# Substitutions in an antibody Fv against a DUF951 domain-containing protein

The binder covers a mixed surface on its target, a DUF951 domain-containing protein. Strands present hydrophobic and acidic side chains, while a neighbouring helix and loop carry positive charge. All structures and binding effects described here are computed, and none is measured.

Target sequence: MPLKLNVGDIVVLKKSHPCGGNEFEIKRVGMDFRIKCIKCGKELWIDRVNLEKRVRKVMQAEGGEEKA

Starting Fv: VH: QVQLVQSGAEVKKPGASVKVSCKAFGYDFIDDDIHWVRQAPGQGLEWVGWIDPEDGETKYAQKFQGRVTMTRDTSISTAYMELSRLRSDDTAVYYCARETSDVITMALDVWGQGTMVTVSS VL: DIQMTQSPSSVSASVGDRVTIACRASQDIYDQLNWYQQRPGKAPQLLIYAADTLQSGVPSRFSGSGSGTDFTLTINSLQPEDFATYYCQQNRHDIYTFGGGTKLEIK

Here is the predicted structure of the unmutated complex.
């Protein structure tokens, strides 16, 4: 089942990237996702298949419930 | 230190199967996918597939669908690749490699030493 | 399927030279492109991930660039240990595809 991912949502990933942060803001939704590390600000493109495989939970822009 | 250690070389006849093991050390085995990549003598690298050790999910290259099975035993931190109905062009070194699950490094950062599989009549 | 084309297939160079190796994807892979080095008789080793980011411990004479479909690996001031085969690899859609490799030989 595909995750519902919108601009402004925060995805919490299974593993920290090199800066130590594991929370990424969805900046763009189109053919693929543009995401931004909250801790260090690095942005990257990632396709849905790879992103969904690595997501632990999604925090929706309106401050929705954390998904464990 | 993080490392992957593979089982020893195998010699097989056409039509047989081979099962190669890959034991992980120095990290939590269930955290990161294990990929299998082969290399025929004098040739380039060819991706075979991956297994997620946490739940056993797999994805195989289309070329190997129906002939490859990847499994793991989390109690001994070991991944396996079994290739059936072997033919001479399956002769290759088979590597296992770890991919961390972070979105920045989606790459194979630790490789096993390789297992030579020779298929000859 | 995304196909990866490397060029040249081989190159002869001398210690101290600058070498550029090209990799082209059959469709847009953004920055989802990695580079590996394989010395003779050894397993491959990761050099660069995310098109341009050096793996820990990789000398700064290696650099990667490009996005979309066209990528390059550059080796400045070749050293004896750099004579190896280099592979690009894409990981879009959780499917890995390697380029055909570029063998760097001593002249």
């Amino acid at each position: 089942m595909p995750l519902k991912l919108n601009v402004g949502d925060i995805v919490v990933l299974k593993k920290s990237h090199p800066c130590g942060g594991n929370e990424f803001e969805i900046k763009r939704v189109g053919m693929d996702f543009r995401i931004k590390c909250i801790k260090c600000g690095k942005e990257l493109w990632i396709d849905r298949v790879n992103l969904e495989k690595r997501v632990r939970k999604v925090m929706q822009a309106e401050g929705g419930e954390e998904k464990a | 230190q993080v490392q992957l250690v593979q089982s020893g070389a195998e010699v097989k006849k056409p039509g047989a199967s081979v099962k190669v093991s890959c034991k992980a050390f120095g990290y939590d085995f269930i955290d990161d996918d294990i990929h299998w990549v082969r290399q025929a003598p004098g040739q380039g690298l060819e991706w075979v597939g991956w297994i997620d050790p946490e739940d056993g999910e797999t994805k195989y290259a289309q070329k190997f669908q129906g002939r490859v099975t990847m499994t793991r035993d989390t109690s001994i931190s070991t991944a396996y690749m079994e290739l059936s109905r072997l033919r001479s062009d399956d002769t290759a070194v088979y590597y296992c490699a770890r991919e961390t699950s972070d979105v920045i490094t989606m790459a194979l950062d630790v490789w096993g030493q390789g297992t030579m599989v020779t298929v000859s009549s | 399927d995304i196909q990866m084309t490397q060029s040249p297939s081989s190159v002869s160079a001398s210690v101290g030279d600058r070498v550029t190796i090209a990799c082209r994807a059959s469709q847009d892979i953004y920055d989802q492109l990695n580079w590996y080095q394989q010395r003779p008789g050894k397993a491959p080793q990761l050099l660069i991930y995310a098109a341009d980011t050096l793996q820990s411990g990789v000398p700064s004479r290696f650099s990667g660039s490009g996005s979309g479909t066209d990528f390059t690996l550059t080796i400045n001031s070749l050293q004896p240990e750099d004579f190896a085969t280099y592979y690009c690899q894409q990981n879009r859609h959780d499917i890995y595809t390697f380029g055909g490799g570029t063998k760097l030989e001593i002249k």

Numbering is sequential along each chain, and residues without a VH or VL label belong to the target. Each step modifies the reference, the best design so far, and only an improvement is carried forward.

## Step 1: VH D32G + VL D94F

VH Asp32 forms a salt bridge with Lys15, and VL Asp94 rests against Lys53. What happens without these acids?

Prediction: The modelled interface deteriorates. No reliable pose emerges, but losing negative charge beside two lysines is a plausible cause.

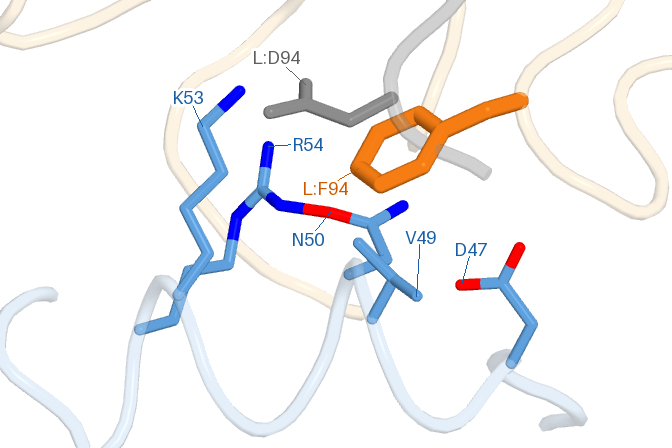
VL D94F near Val49 and Lys53, with the old side chain gray, the new one orange and target residues blue. Here and below, any dashes link polar atoms that lie close in one sampled model; some don't hold up in repeat predictions, and the text doesn't count them.

## Step 2: VH D102N + VH I104T

In CDR-H3, VH Asp102 grazes the loop from Lys15 to Pro18, while VH Ile104 contacts His17, Pro18 and Leu44. How do uncharged polar replacements fare?

Prediction: The pair is predicted to be neutral. VH Asn102 settles against Pro18, and VH Thr104 keeps isoleucine's partners, which may explain why little changes.

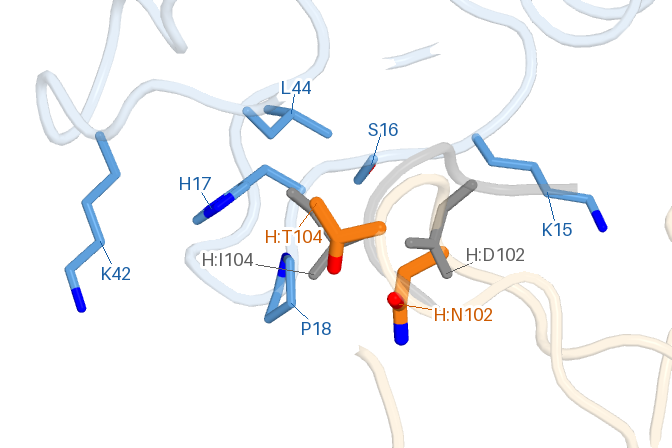
VH D102N + VH I104T beside His17, Pro18 and Leu44.

## Step 3: VH I104S + VL Y30M

VH Ile104 meets His17, Pro18 and Leu44. In CDR-L1, VL Tyr30 lies against Trp45 and Asp32, hydrogen-bonding to the latter. What do serine and methionine bring?

Prediction: The modelled interface improves, making this the reference. VH Ser104 retains Leu44, while VL Met30 loses the hydrogen bond but adds Ile46. Elsewhere, VH Glu54 pairs with Arg56 and VH Ser101 meets Lys15. Flexible methionine may fit the strand better, though either substitution could be responsible.

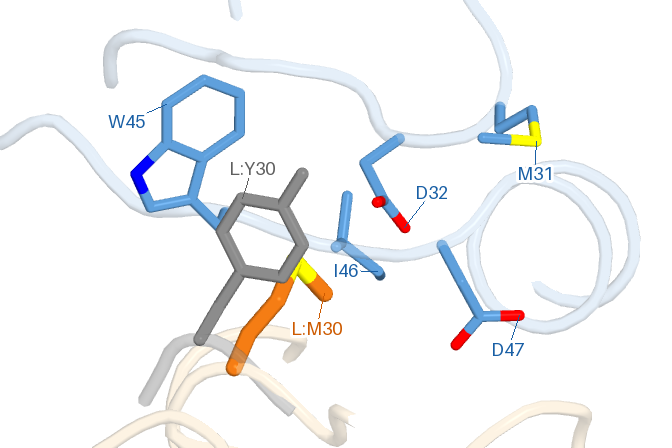
VL Y30M beside Asp32, Trp45 and Ile46.

## Step 4: VH T100K + VH V103P

VH Thr100 has no lasting target contact, whereas VH Val103 sits among Leu13, Phe24, Leu44 and Ile46. Do lysine and proline matter here?

Prediction: The modelled interface holds level. VH Lys100 finds no stable partner, and VH Arg98 no longer lies near the like-charged Lys15. VH Pro103 touches Leu13, Phe24 and Ile35, probably preserving enough hydrophobic contact.

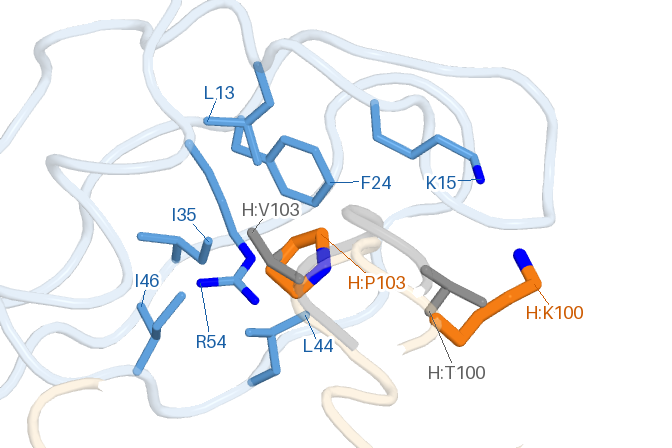
VH T100K + VH V103P with Leu13, Phe24 and Ile35.

## Step 5: VL H93K + VL D94I

In CDR-L3, VL His93 contacts Asp47 and Val49, with a backbone hydrogen bond to Asp47. VL Asp94 adjoins Lys53. What follows from replacing both?

Prediction: The effect is predicted to be strongly deleterious. The pose is too uncertain to read, though a more positive loop may suit the basic helix poorly.

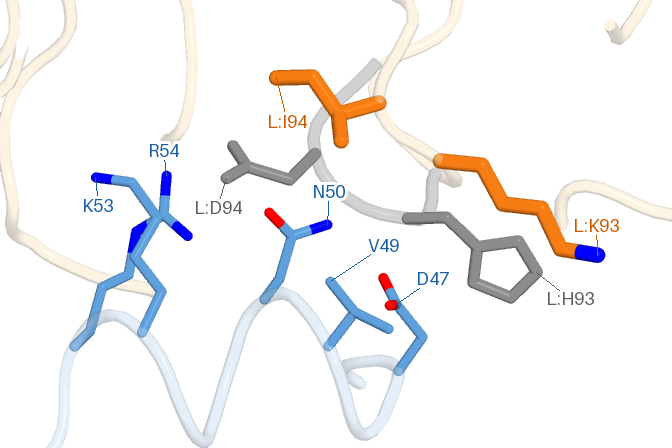
VL H93K + VL D94I laid onto the earlier design's pose, near Asp47 and Lys53.

## Step 6: VH V103P

VH Val103 occupies the patch formed by Leu13, Phe24, Leu44 and Ile46. What does proline do alone?

Prediction: A neutral effect is expected. VH Pro103 keeps only Leu13, but the like-charge approach of VH Arg98 to Lys15 disappears again, perhaps compensating.

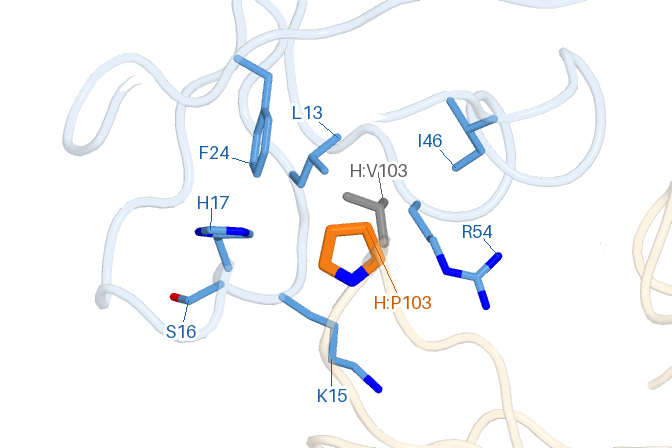
VH V103P near Leu13, Phe24 and Ile46.

## Step 7: VL H93N

VL His93 lies against Val49 and Asp47, making a backbone hydrogen bond with the latter. How does asparagine compare?

Prediction: Asparagine is predicted to be beneficial and joins the reference. It keeps the hydrogen bond and Val49 but stops pressing against Asp47. Its smaller size may allow the new hydrogen bond between VL Gln32 and the Asp47 backbone.

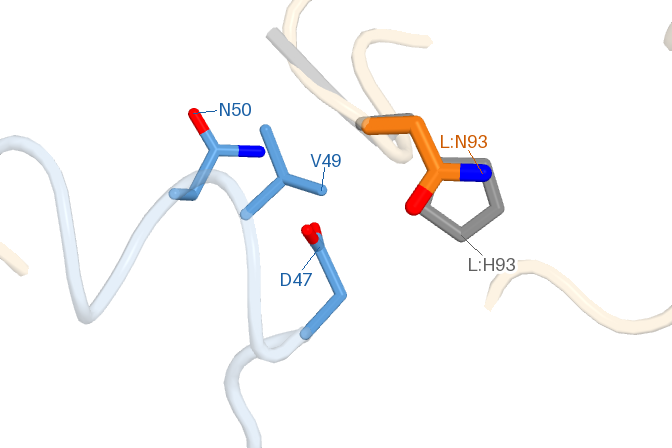
VL H93N beside Asp47, Val49 and Asn50.

## Step 8: VH S104I + VL M30Y

VH Ser104 now only brushes His17, Pro18 and Leu44, while VL Met30 spans Asp32, Trp45, Ile46 and Asp47. What if the starting residues return?

Prediction: The modelled interface deteriorates. VH Ile104 gains contact, including Lys42. VL Tyr30 recovers its Asp32 hydrogen bond but misses Ile46 and Asp47, a loss that may outweigh those gains.

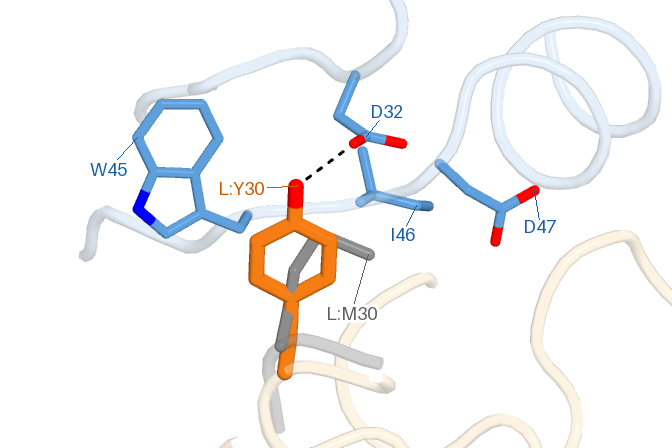
VL M30Y with Asp32, Trp45, Ile46 and Asp47.

## Step 9: VL D31I + VL N93T

VL Asp31 skims Trp45, and VL Asn93 holds Val49 and the backbone bond to Asp47. How do two beta-branched residues fare?

Prediction: The modelled interface deteriorates sharply, leaving no dependable pose. Branching close to the backbone might disturb the Asp47 bond, but neither substitution is isolated.

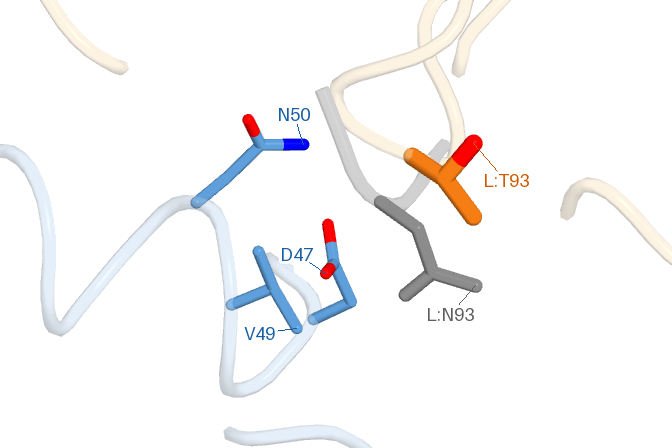
VL N93T near Asp47, Val49 and Asn50.

## Step 10: VL R92H + VL N93T

VL Arg92 forms a salt bridge with target Asp32 and leans on Asp47, while VL Asn93 engages Asp47 and Val49. What do histidine and threonine do?

Prediction: Together they are predicted to be highly deleterious. VL His92 lacks the bridge and makes a backbone hydrogen bond to Asn50, while VL Thr93 hardly reaches the target. VL Met30 and VL Gln32 also lose Asp47, suggesting that the network around it unravels.

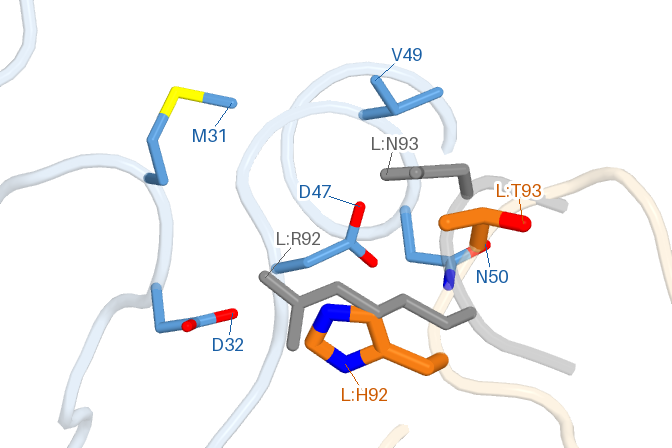
VL R92H + VL N93T with Asp32, Asp47 and Asn50.

## Step 11: VL D94W

VL Asp94 sits against Lys53. What does a large aromatic ring change?

Prediction: Tryptophan is predicted to be deleterious. It keeps Lys53 and adds Asn50, but the extra contact probably cannot repay the loss of negative charge near the basic helix.

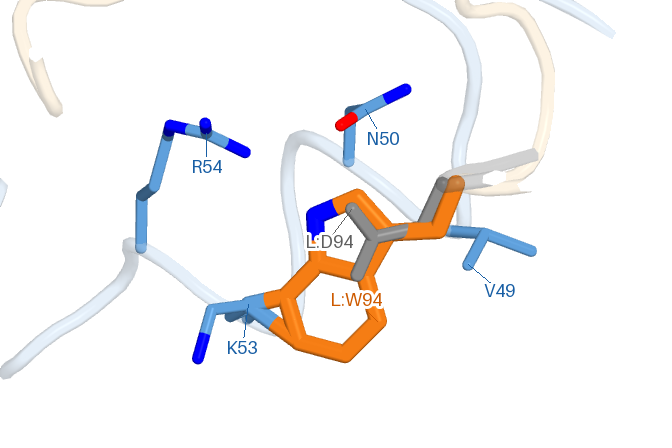
VL D94W beside Asn50 and Lys53.

## Step 12: VH S101D + VL M30Y

VH Ser101 touches Lys15 and makes a backbone hydrogen bond with Arg54. VL Met30 covers Asp32 and Trp45 through Asp47. How do aspartate and tyrosine combine?

Prediction: The modelled interface deteriorates. VH Asp101 gains a salt bridge to Arg54, but VL Tyr30 again misses Ile46 and Asp47. The parallel with step 8 points to tyrosine without proving it responsible.

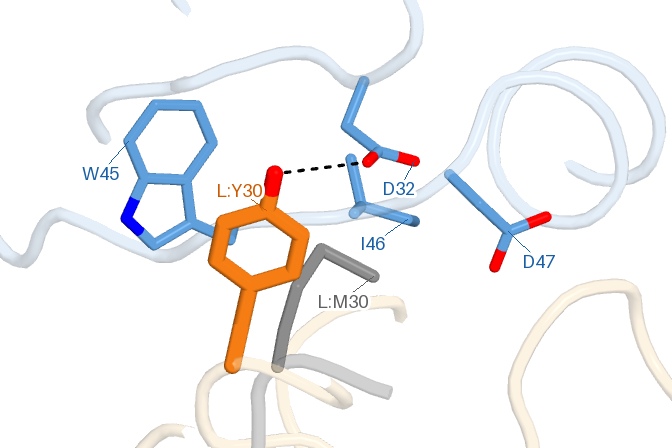
VL M30Y near Asp32, Trp45 and Ile46.

## Step 13: VH V103P

VH Val103 still contacts Leu13, Phe24, Leu44 and Ile46. Does proline behave differently with VL Asn93 present?

Prediction: Once more, the modelled interface is essentially unchanged. Proline retains Leu13 and Phe24, so either compact nonpolar residue seems adequate.

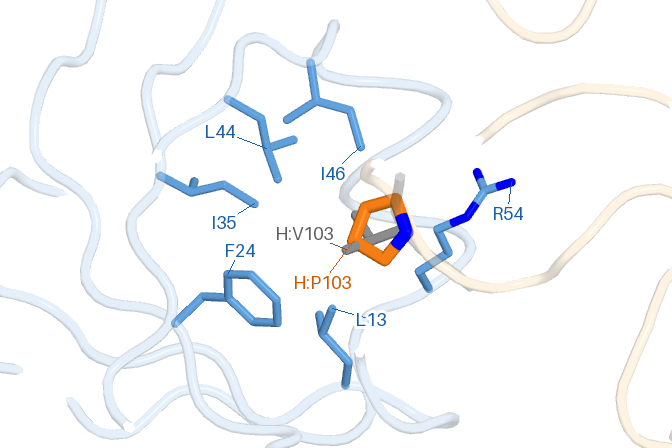
VH V103P with Leu13, Phe24 and Leu44.

## Step 14: VH M106E + VL Q32R

VH Met106 lies across Ile46, Asn50 and Arg54, and VL Gln32 hydrogen-bonds to Asp47. What happens when both become charged?

Prediction: The combination is predicted to be neutral. VH Glu106 bridges to Arg54 but leaves Ile46 and Asn50. VL Arg32 exchanges Asp47 for Ile46 and a hydrogen bond to the Trp45 backbone. Gains and losses apparently cancel.

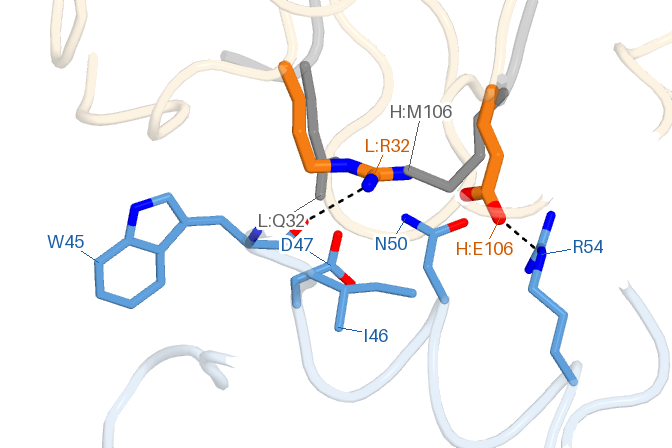
VH M106E + VL Q32R with Trp45, Ile46, Asp47 and Arg54.

## Step 15: VL R92K

VL Arg92 pairs with target Asp32 and touches Asp47. How does lysine compare?

Prediction: The modelled interface stays about level. Lysine preserves both interactions, suggesting that positive charge on a long side chain is what counts.

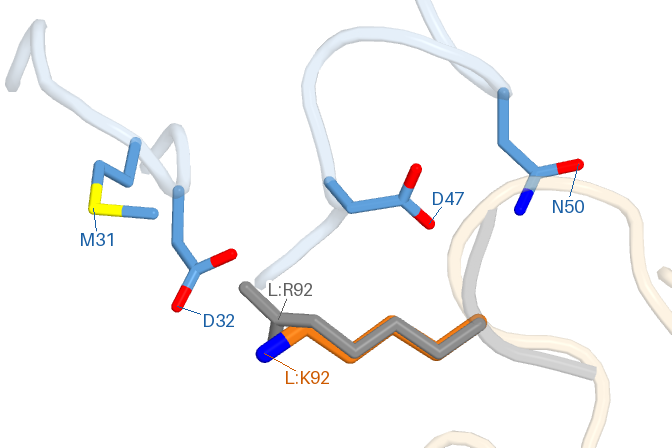
VL R92K beside Asp32 and Asp47.

## Step 16: VL N91G

VL Asn91 makes a backbone hydrogen bond to Asn50. What follows from removing its side chain?

Prediction: The modelled interface improves, and glycine enters the reference. The bond survives while VH contacts shift. VH Asp52 gains a salt bridge to Lys14, VH Glu99 takes over Lys15 from VH Asp32, and VH Val103 leaves Leu13. Glycine may let the loops settle differently, since its own contact does not explain the gain.

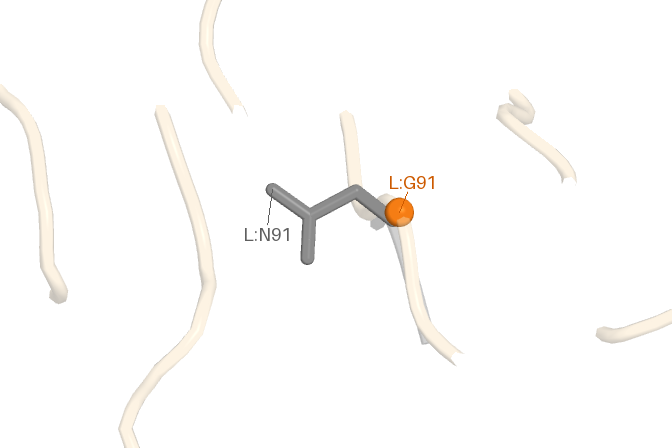
VL N91G, with no target residue close enough to be drawn.

## Step 17: VH D52T + VH T105Y

In CDR-H2, VH Asp52 bridges to Lys14 and Lys53, while in CDR-H3, VH Thr105 grazes Lys15. What do threonine and tyrosine offer?

Prediction: The pair is predicted to be deleterious. VH Thr52 loses both bridges, VH Glu54 loses Lys14, and VH Tyr105 merely brushes Lys42. Lost charge pairing is the likely cause, although the substitutions are not separated.

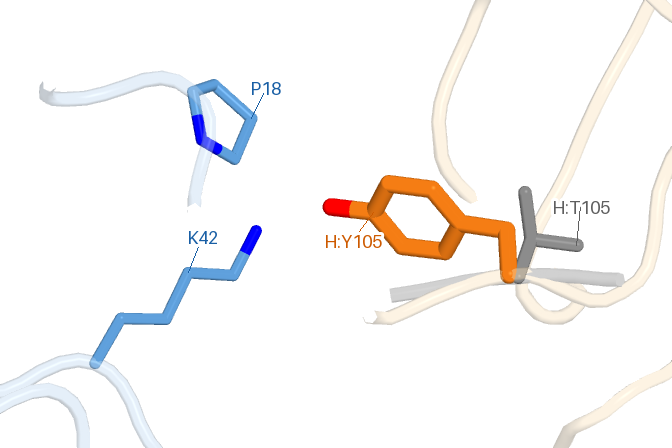
VH T105Y near Pro18 and Lys42.

## Step 18: VH D102L

VH Asp102 rests on Pro18. Does a hydrophobic side chain make a difference?

Prediction: Leucine is predicted to be neutral. It keeps Pro18, while VH Ser104 gains Ile46 and a hydrogen bond to the Trp45 backbone. Charge at this position appears dispensable.

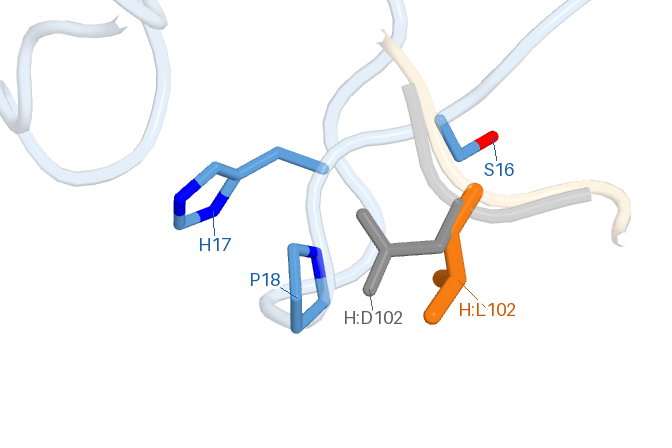
VH D102L beside Ser16, His17 and Pro18.

## VH I104S + VL Y30M + VL N91G + VL H93N

The best design carries these four substitutions. Its modelled interface is confidently placed and greatly improved over the start.

Final Fv: VH: QVQLVQSGAEVKKPGASVKVSCKAFGYDFIDDDIHWVRQAPGQGLEWVGWIDPEDGETKYAQKFQGRVTMTRDTSISTAYMELSRLRSDDTAVYYCARETSDVSTMALDVWGQGTMVTVSS VL: DIQMTQSPSSVSASVGDRVTIACRASQDIMDQLNWYQQRPGKAPQLLIYAADTLQSGVPSRFSGSGSGTDFTLTINSLQPEDFATYYCQQGRNDIYTFGGGTKLEIK

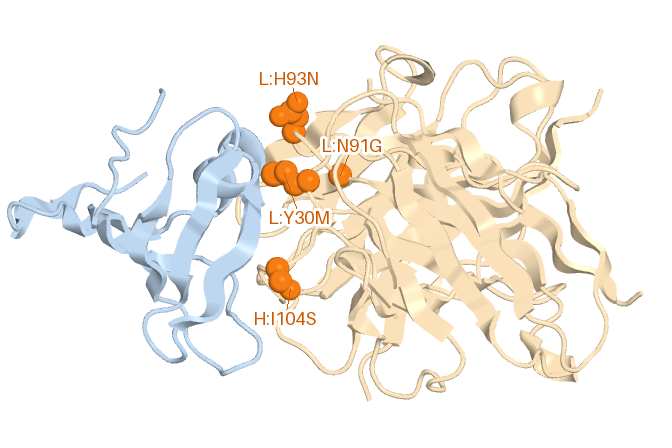
The final complex, with the target pale blue, the binder pale orange and side chains that differ from the start as orange spheres.

## What this target wants from a binder

The predictions favor acids facing the basic surface. VH Asp33, VH Asp52, VH Glu54 and VH Glu99 together pair with Lys14, Lys15, Lys53, Arg54 and Arg56. Near Phe24, VH position 103 suits a compact nonpolar residue, either valine or proline. VH position 102 is permissive, while support for serine at VH position 104 comes only alongside VL Met30.

Around target Asp32 and Trp45 through Asn50, the predictions favor flexible VL Met30, side-chain-free VL Gly91, arginine or lysine at VL position 92, small polar VL Asn93 and acidic VL Asp94. They argue against hydrophobic residues at VL position 94. From paired substitutions only, they also discourage restoring VL Tyr30, removing the charge of VH Asp52 or VL Arg92, and placing threonine or lysine at VL position 93.